Engineer: The target is a bacterial pyrroline-5-carboxylate reductase catalytic N-terminal domain-containing protein.

Target sequence: MKIAVVGAGRLGSALAKRLVQAGHDVTMCFARENGWEERANKVGARAAPVTEAAAGADVIALTVPWGAVDAAVAALGGLEGKVVWDCTNALKPDYSGLAVGTTTSAGEIIASRFPHARVVKGIPPFAELLASDDPTINGQPAGSFVCGDDAGAKTVVMELLSALPAAAVDSGPLENARYAEAAGFLLVRLAYGQGLGARVGLALQHQ

Starting minibinder: SRPRREAIAASERFLAGEISADELEEQAEELQKITPPRDAEFMFLLLNFVESYGAQGTEEALETAKSNLRKLIAQ

Here is the predicted structure of the unmutated complex.
């Protein structure tokens, strides 16, 4: 698929690298004025301005920090009919709490900004884990809970997550992003606040 | 720990204008690989503050990142 990765930080770079390795046509776009073309080249992706990357893409992956989301949305403009994959962690910069929640979610806020796009929430495994030589934990991919109101778009995002790899779980409607984002924050607190490190993930066990 | 001390020194060079945000980020990412668990939160916050400069790099975002970074390394 043609995938625009919006953001060239740790998550965007790790995601782009894994998607290129899976055979996707990845274009990275980032508003920082210098050095982002070099970051794209290091992971085997193309670099383009955000509007060009979005126009040519089947999927727009948002990987920017929460504080940059308003700027990214403004730069992207309308994305009618596109799959928008919300990869964001809507955390306060100091990790003292969620930036939004739990009576709304980052996924729902992003969807309200793209009313004609098909927004899917799916936080990937930690960037540090995806960037490692073995992105699995005890031979299993880390879980990713996928929330969205469009079944086809959820299928696309779950396939992309599985290619990273991640253990993608269809977690129902976009409203459930409120809970998926809170679970993601708990995992951040465990990994970095309690010193478990980035080789952690969630798993849904069920019969 | 040595990775934390080196990250502080790199942050001080960034704040002094001697290296770029991208150079600080690259150095900190390498140091993160060898950071002991007790300093994992410090390294994660450092990288987050540098990355919070954002996709649309504004003067306000840069000054916020610098302010947060100063507070972090002063601890």
């Amino acid at each position: 698929m043609k995938i625009a990765v919006v953001g060239a930080g740790r998550l965007g770079s790790a995601l782009a690298k894994r998607l290129v390795q899976a055979g996707h046509d990845v274009t990275m776009c980032f508003a920082r004025e210098n050095g982002w073309e070099e970051r794209a080249n290091k992971v085997g992706a193309r670099a383009a301005p955000v509007t060009e990357a979005a126009a040519g893409a089947d999927v727009i992956a948002l990987t920017v920090p929460w504080g940059a989301v308003d700027a990214a949305v403004a730069a992207l403009g309308g994305l009618e009919g596109k799959v928008v994959w919300d990869c964001t962690n809507a955390l306060k910069p100091d990790y003292s709490g969620l930036a939004v929640g739990t009576t709304t979610s980052a996924g729902e806020i992003i969807a309200s900004r793209f009313p004609h796009a098909r927004v899917v929430k799916g936080i990937p495994p930690f960037a540090e884990l995806l960037a490692s030589d073995d992105p699995t934990i005890n031979g299993q991919p880390a879980g990713s809970f996928v929330c969205g109101d469009d079944a086809g778009a959820k299928t696309v995002v779950m396939e992309l997550l599985s290619a990273l790899p991640a253990a993608a779980v269809d977690s129902g409607p976009l409203e459930n992003a409120r809970y998926a984002e809170a679970a993601g924050f708990l995992l951040v607190r465990l990994a970095y606040g309690q010193g478990l490190g980035a080789r952690v993930g969630l798993a849904l066990q069920h019969q | 720990s040595r990775p934390r001390r080196e990250a502080i020194a790199a942050s001080e060079r960034f704040l002094a204008g001697e290296i770029s945000a991208d150079e600080l980020e690259e150095q900190a990412e390498e140091l993160q690989k060898i950071t002991p668990p007790r300093d994992a939160e410090f390294m994660f916050l450092l990288l987050n503050f540098v990355e919070s400069y954002g996709a649309q790099g504004t003067e306000e975002a840069l000054e916020t990142a610098k302010s947060n970074l100063r507070k972090l390394i002063a601890q």

Analyst: All structures and binding changes here are computational predictions, not experimental observations.

Engineer: What happens with E29Y and F44L together in the binder?

Analyst: The pair is predicted to impair binding, so the starting design remains the parent, the basis for the next candidate. Binder Glu29 lies against target Arg10, and Phe44 against target Arg10, Tyr95, Val188 and Tyr192. Leucine may fill that space poorly, but this candidate cannot be placed reliably, and neither substitution is isolated.

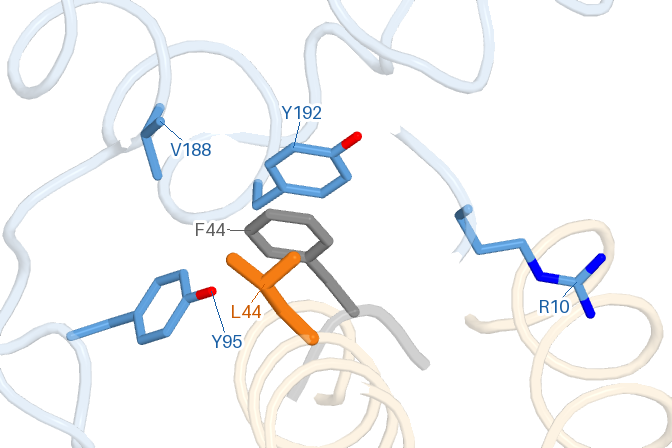
F44L beside target Arg10, Tyr95, Val188 and Tyr192, with the old side chain gray, the new orange and target residues blue. Dashes in these pictures mark polar contacts in a single prediction; the text goes by what most predictions agree on, which may be fewer bonds.

Engineer: And E41T, in helix 3?

Analyst: Predicted binding is essentially unchanged, and the parent stays. Glu41 only grazes target Tyr192 and Gly193. Threonine hydrogen-bonds to the Tyr192 backbone, but losses elsewhere may offset that.

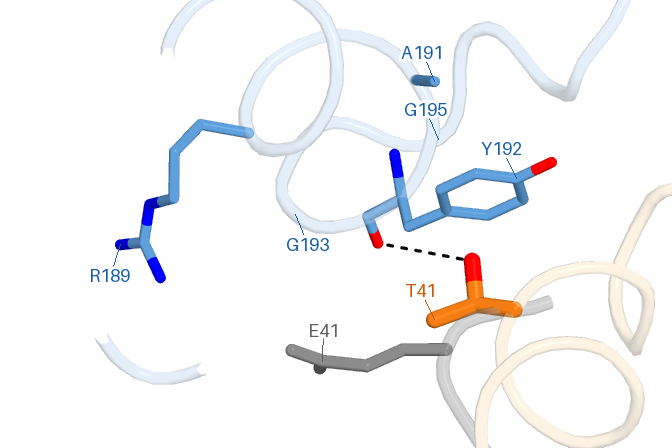
E41T near target Arg189, Tyr192 and Gly193.

Engineer: What about a larger residue there, E41Y?

Analyst: It also leaves predicted binding about level and is not kept. Tyrosine rests against target Arg189, Tyr192 and Gly193 and hydrogen-bonds to Arg189, so extra contact here need not bring a benefit.

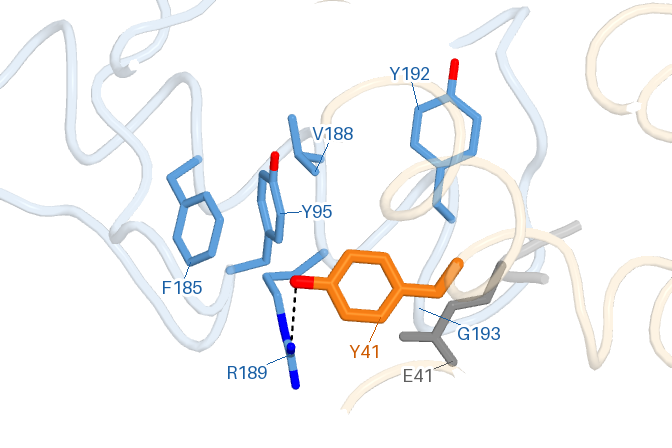
E41Y with target Arg189, Tyr192 and Gly193.

Engineer: Next door, what does A40I do?

Analyst: It is predicted to boost binding and becomes the parent. Alanine hardly reaches target Tyr192, whereas isoleucine meets both Tyr192 and Gly195, probably burying more nonpolar surface. Binder Glu41 also gains a salt bridge to target Arg189.

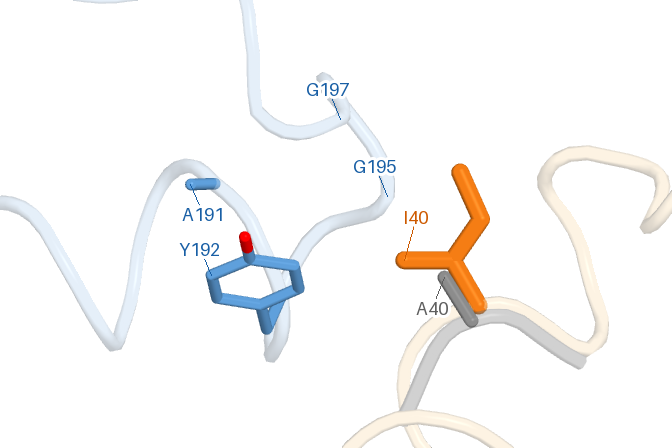
A40I beside target Tyr192 and Gly195.

Engineer: How does E25Y in helix 2 fare?

Analyst: Binding is predicted to hold steady, so the parent stands. Position 25 exchanges a salt bridge with target Arg39 for packing and a hydrogen bond at target Arg10, apparently an even trade.

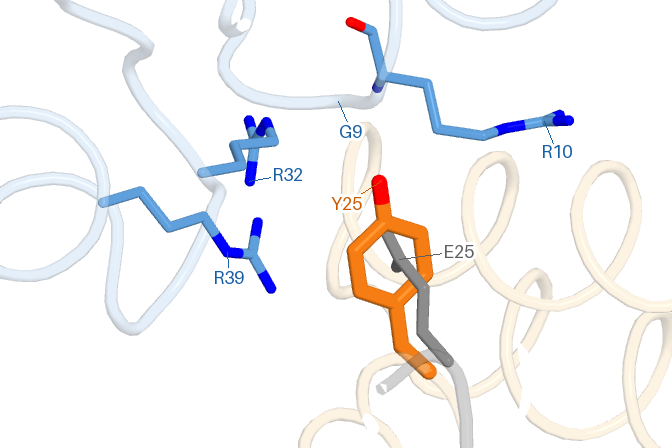
E25Y among target Arg10, Arg32 and Arg39.

Engineer: And Q32L, on the same helix?

Analyst: That substitution is predicted to diminish binding sharply and is dropped. Gln32 lies against target Glu128 and hydrogen-bonds to it. Leucine has no side-chain donor and scarcely reaches the glutamate, suggesting this spot needs a polar partner.

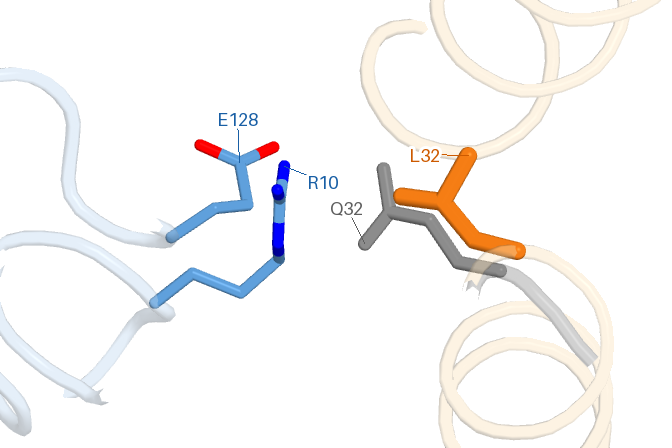
Q32L near target Arg10 and Glu128.

Engineer: What about L47E, in helix 3?

Analyst: It is predicted to impair binding, so Leu47 stays. Both residues lean on target Arg10, and glutamate adds a salt bridge. However, binder Glu29 loses its Arg10 contact. Perhaps another acid crowds the charges around that arginine, or costs too much to strip of water.

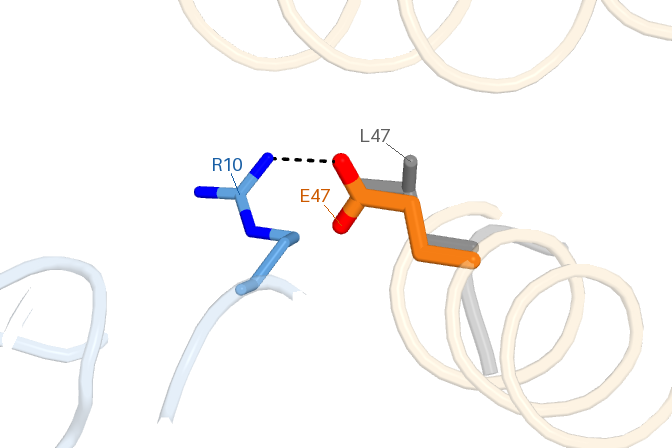
L47E beside target Arg10.

Engineer: What does G54L do?

Analyst: This candidate is predicted to improve binding and becomes the parent. Glycine only brushes target Arg32, while leucine reaches target Glu33, and binder Gln56 gains contact with target Ala68. Replacing flexible glycine may also steady helix 3.

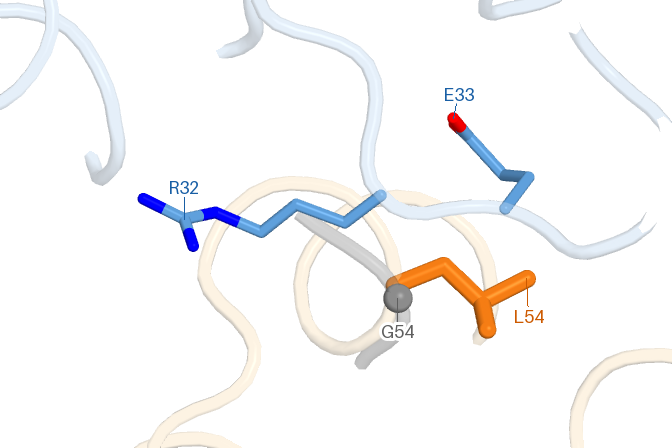
G54L with target Arg32 and Glu33.

Engineer: Back at position 41, how about E41D?

Analyst: Aspartate is predicted to diminish binding and is not kept. It retains glutamate's contacts with target Tyr192 and Gly193, so local contacts don't explain the result. Farther off, binder Gln56 loses a backbone hydrogen bond with target Arg32.

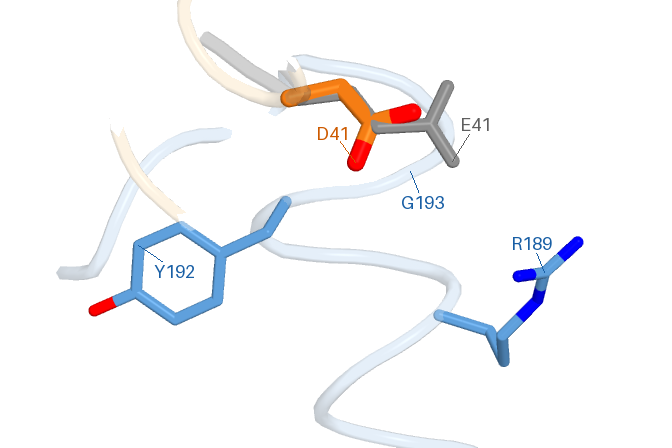
E41D near target Arg189, Tyr192 and Gly193.

Engineer: And N48F combined with T64W?

Analyst: Together they are predicted to impair binding severely, leaving the parent in place. Asn48 hydrogen-bonds to target Arg10 and touches Tyr95, while phenylalanine moves to target Leu91 and Pro93. In helix 4, Trp64 presses on that proline, which threonine hardly reaches. The lost hydrogen bond may matter, but either substitution could be responsible.

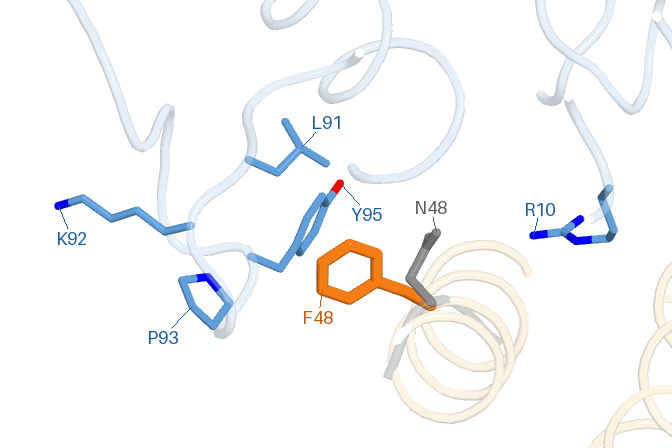
N48F among target Arg10, Leu91, Pro93 and Tyr95.

Engineer: What comes of P37L with F44W?

Analyst: The combination is predicted to boost binding, and both carry forward. Trp44 keeps phenylalanine's contacts with target Tyr95, Val188 and Tyr192 and adds Leu91, plausibly filling this hydrophobic patch better. Binder loop residue 37 only skims the target around Gly195, before and after.

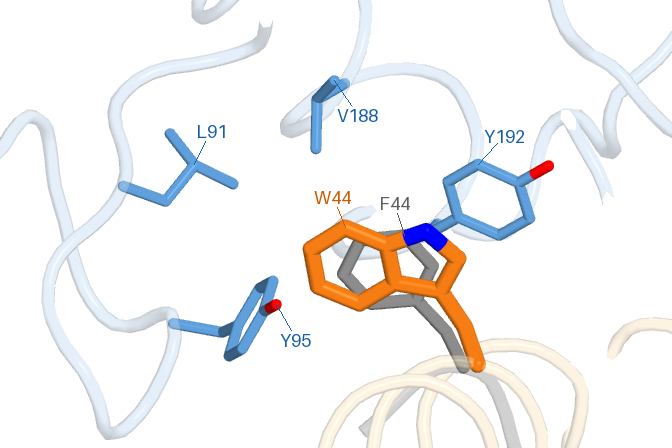
F44W amid target Leu91, Tyr95, Val188 and Tyr192.

Engineer: What if L37P restores the proline, alongside E41Q?

Analyst: Predicted binding hardly moves, so the parent keeps Leu37 and Glu41. Gln41 adds a backbone hydrogen bond with target Tyr192 and contact with Gly193, while Pro37 stays peripheral. This hints that Trp44 supplies the previous gain, though E41Q clouds the comparison.

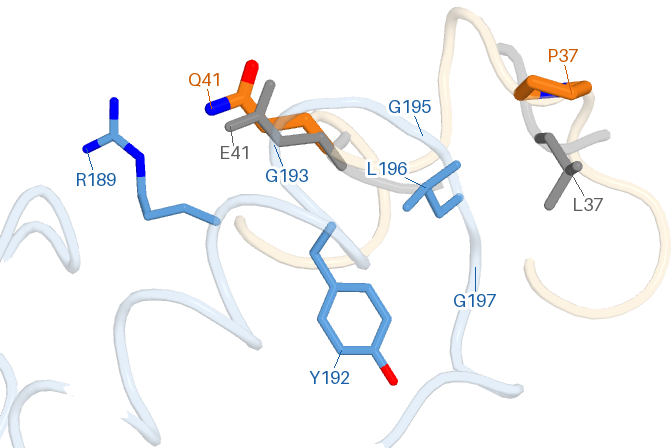
E41Q and L37P near target Tyr192, Gly193 and Gly195.

Engineer: How about W44Y plus S52I?

Analyst: They are predicted to diminish binding, and neither is kept. Tyr44 lacks tryptophan's contact with target Leu91. Ile52 settles against target Pro65 and Pro93, where serine makes little contact. The result fits a preference for the larger ring at 44, without proving it.

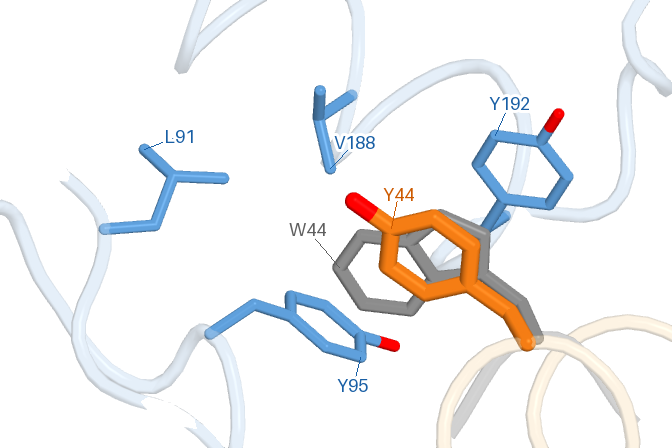
W44Y beside target Leu91, Tyr95, Val188 and Tyr192.

Engineer: And E41N?

Analyst: No real change in binding is predicted, and the parent stays. Asparagine rests against target Tyr192 as glutamate does. It is about aspartate's size, so shortness alone probably doesn't explain the E41D result.

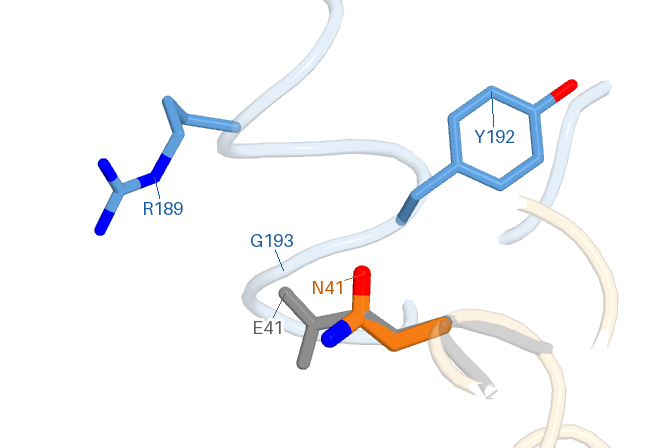
E41N with target Arg189, Tyr192 and Gly193.

Engineer: What does L45E do?

Analyst: It is predicted to impair binding greatly and is discarded. Leu45 sits just at the edge of target Asp94 and Tyr95, but glutamate comes up against Asp94. The binder shifts, and its Trp44 loses target Leu91. Repulsion between the acids is a likely cause.

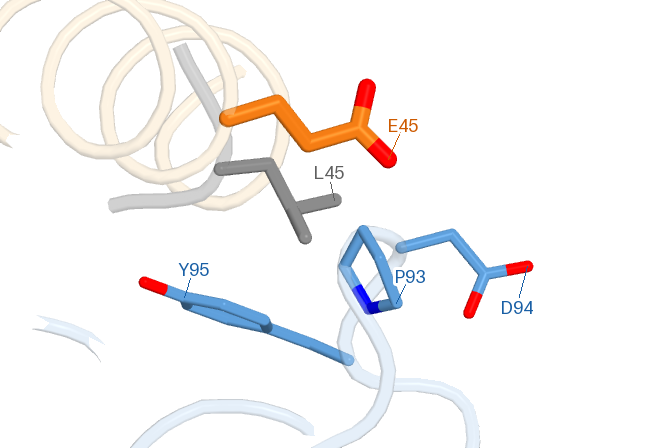
L45E near target Pro93, Asp94 and Tyr95.

Engineer: What about D22F and E25F, in helix 2?

Analyst: This pair is predicted to improve binding and gives the new parent. Asp22 only grazes target Asn34, while Glu25 forms salt bridges with target Arg32 and Arg39. Now Phe22 covers target Asn34, Gly35, Trp36 and Arg39, and Phe25 meets target Gly9, Arg10, Trp36 and Arg39. Aromatic rings can lie against tryptophan and arginine, which may outweigh the lost bridges, though neither substitution can take sole credit.

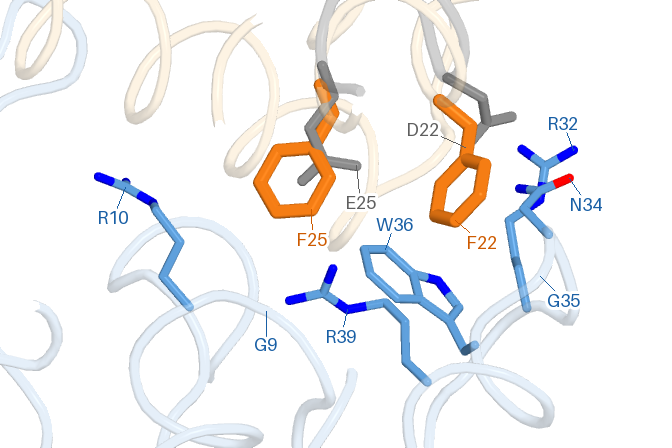
D22F and E25F among target Arg10, Asn34, Trp36 and Arg39.

Engineer: And N48Y by itself?

Analyst: Tyrosine is predicted to diminish binding, so Asn48 stays. The ring contacts target Leu91 and Pro93, with hydrogen bonds to the target backbone at Leu91 and Lys92. Like phenylalanine, however, it gives up target Arg10 and Tyr95, suggesting that the small amide suits this site better.

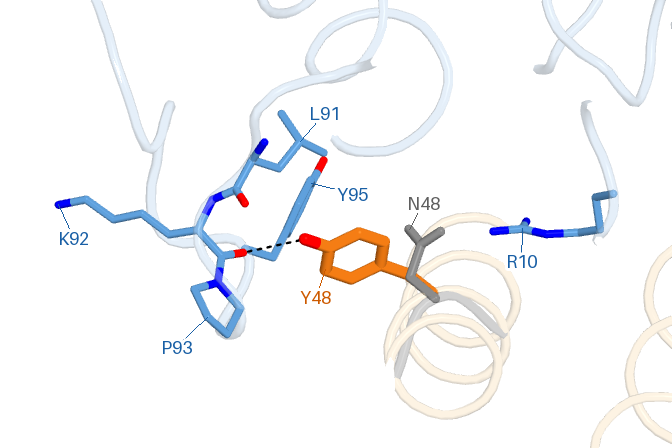
N48Y with target Arg10, Leu91, Lys92, Pro93 and Tyr95.

Engineer: Which candidate ranks highest overall?

Analyst: The one carrying D22F, E25F, P37L, A40I, F44W and G54L. Together these are predicted to improve binding greatly over the start, with a confidently modelled interface.

Its sequence: SRPRREAIAASERFLAGEISAFELFEQAEELQKITPLRDIEFMWLLLNFVESYLAQGTEEALETAKSNLRKLIAQ

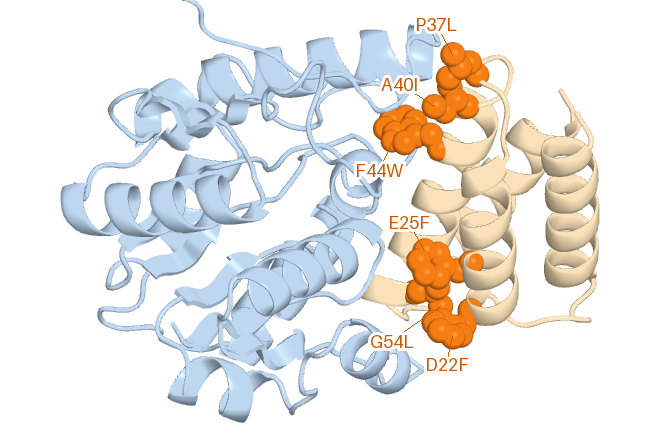
The final complex, with the target pale blue, the binder pale orange and side chains that differ from the start as orange spheres.

Engineer: So what does this target want from a binder?

Analyst: The predictions favor hydrophobic bulk along binder helix 3: tryptophan at 44 against target Leu91, Tyr95, Val188 and Tyr192, isoleucine at 40 beside target Tyr192, and leucine at 54, which ends up against target Trp36. On helix 2, they favor paired phenylalanines at 22 and 25 over target Trp36 and Arg39.

They also favor keeping particular polar contacts, binder Gln32 with target Glu128 and binder Asn48 with target Arg10. Binder Glu29 and Glu51 form salt bridges with target Arg39 and Arg10 respectively, though neither is varied alone. Binder position 41 tolerates several side chains, but not aspartate.

On the binder, the predictions argue against leucine at 32, aromatic rings at 48, and glutamate in place of Leu47 or, especially, Leu45, which faces target Asp94.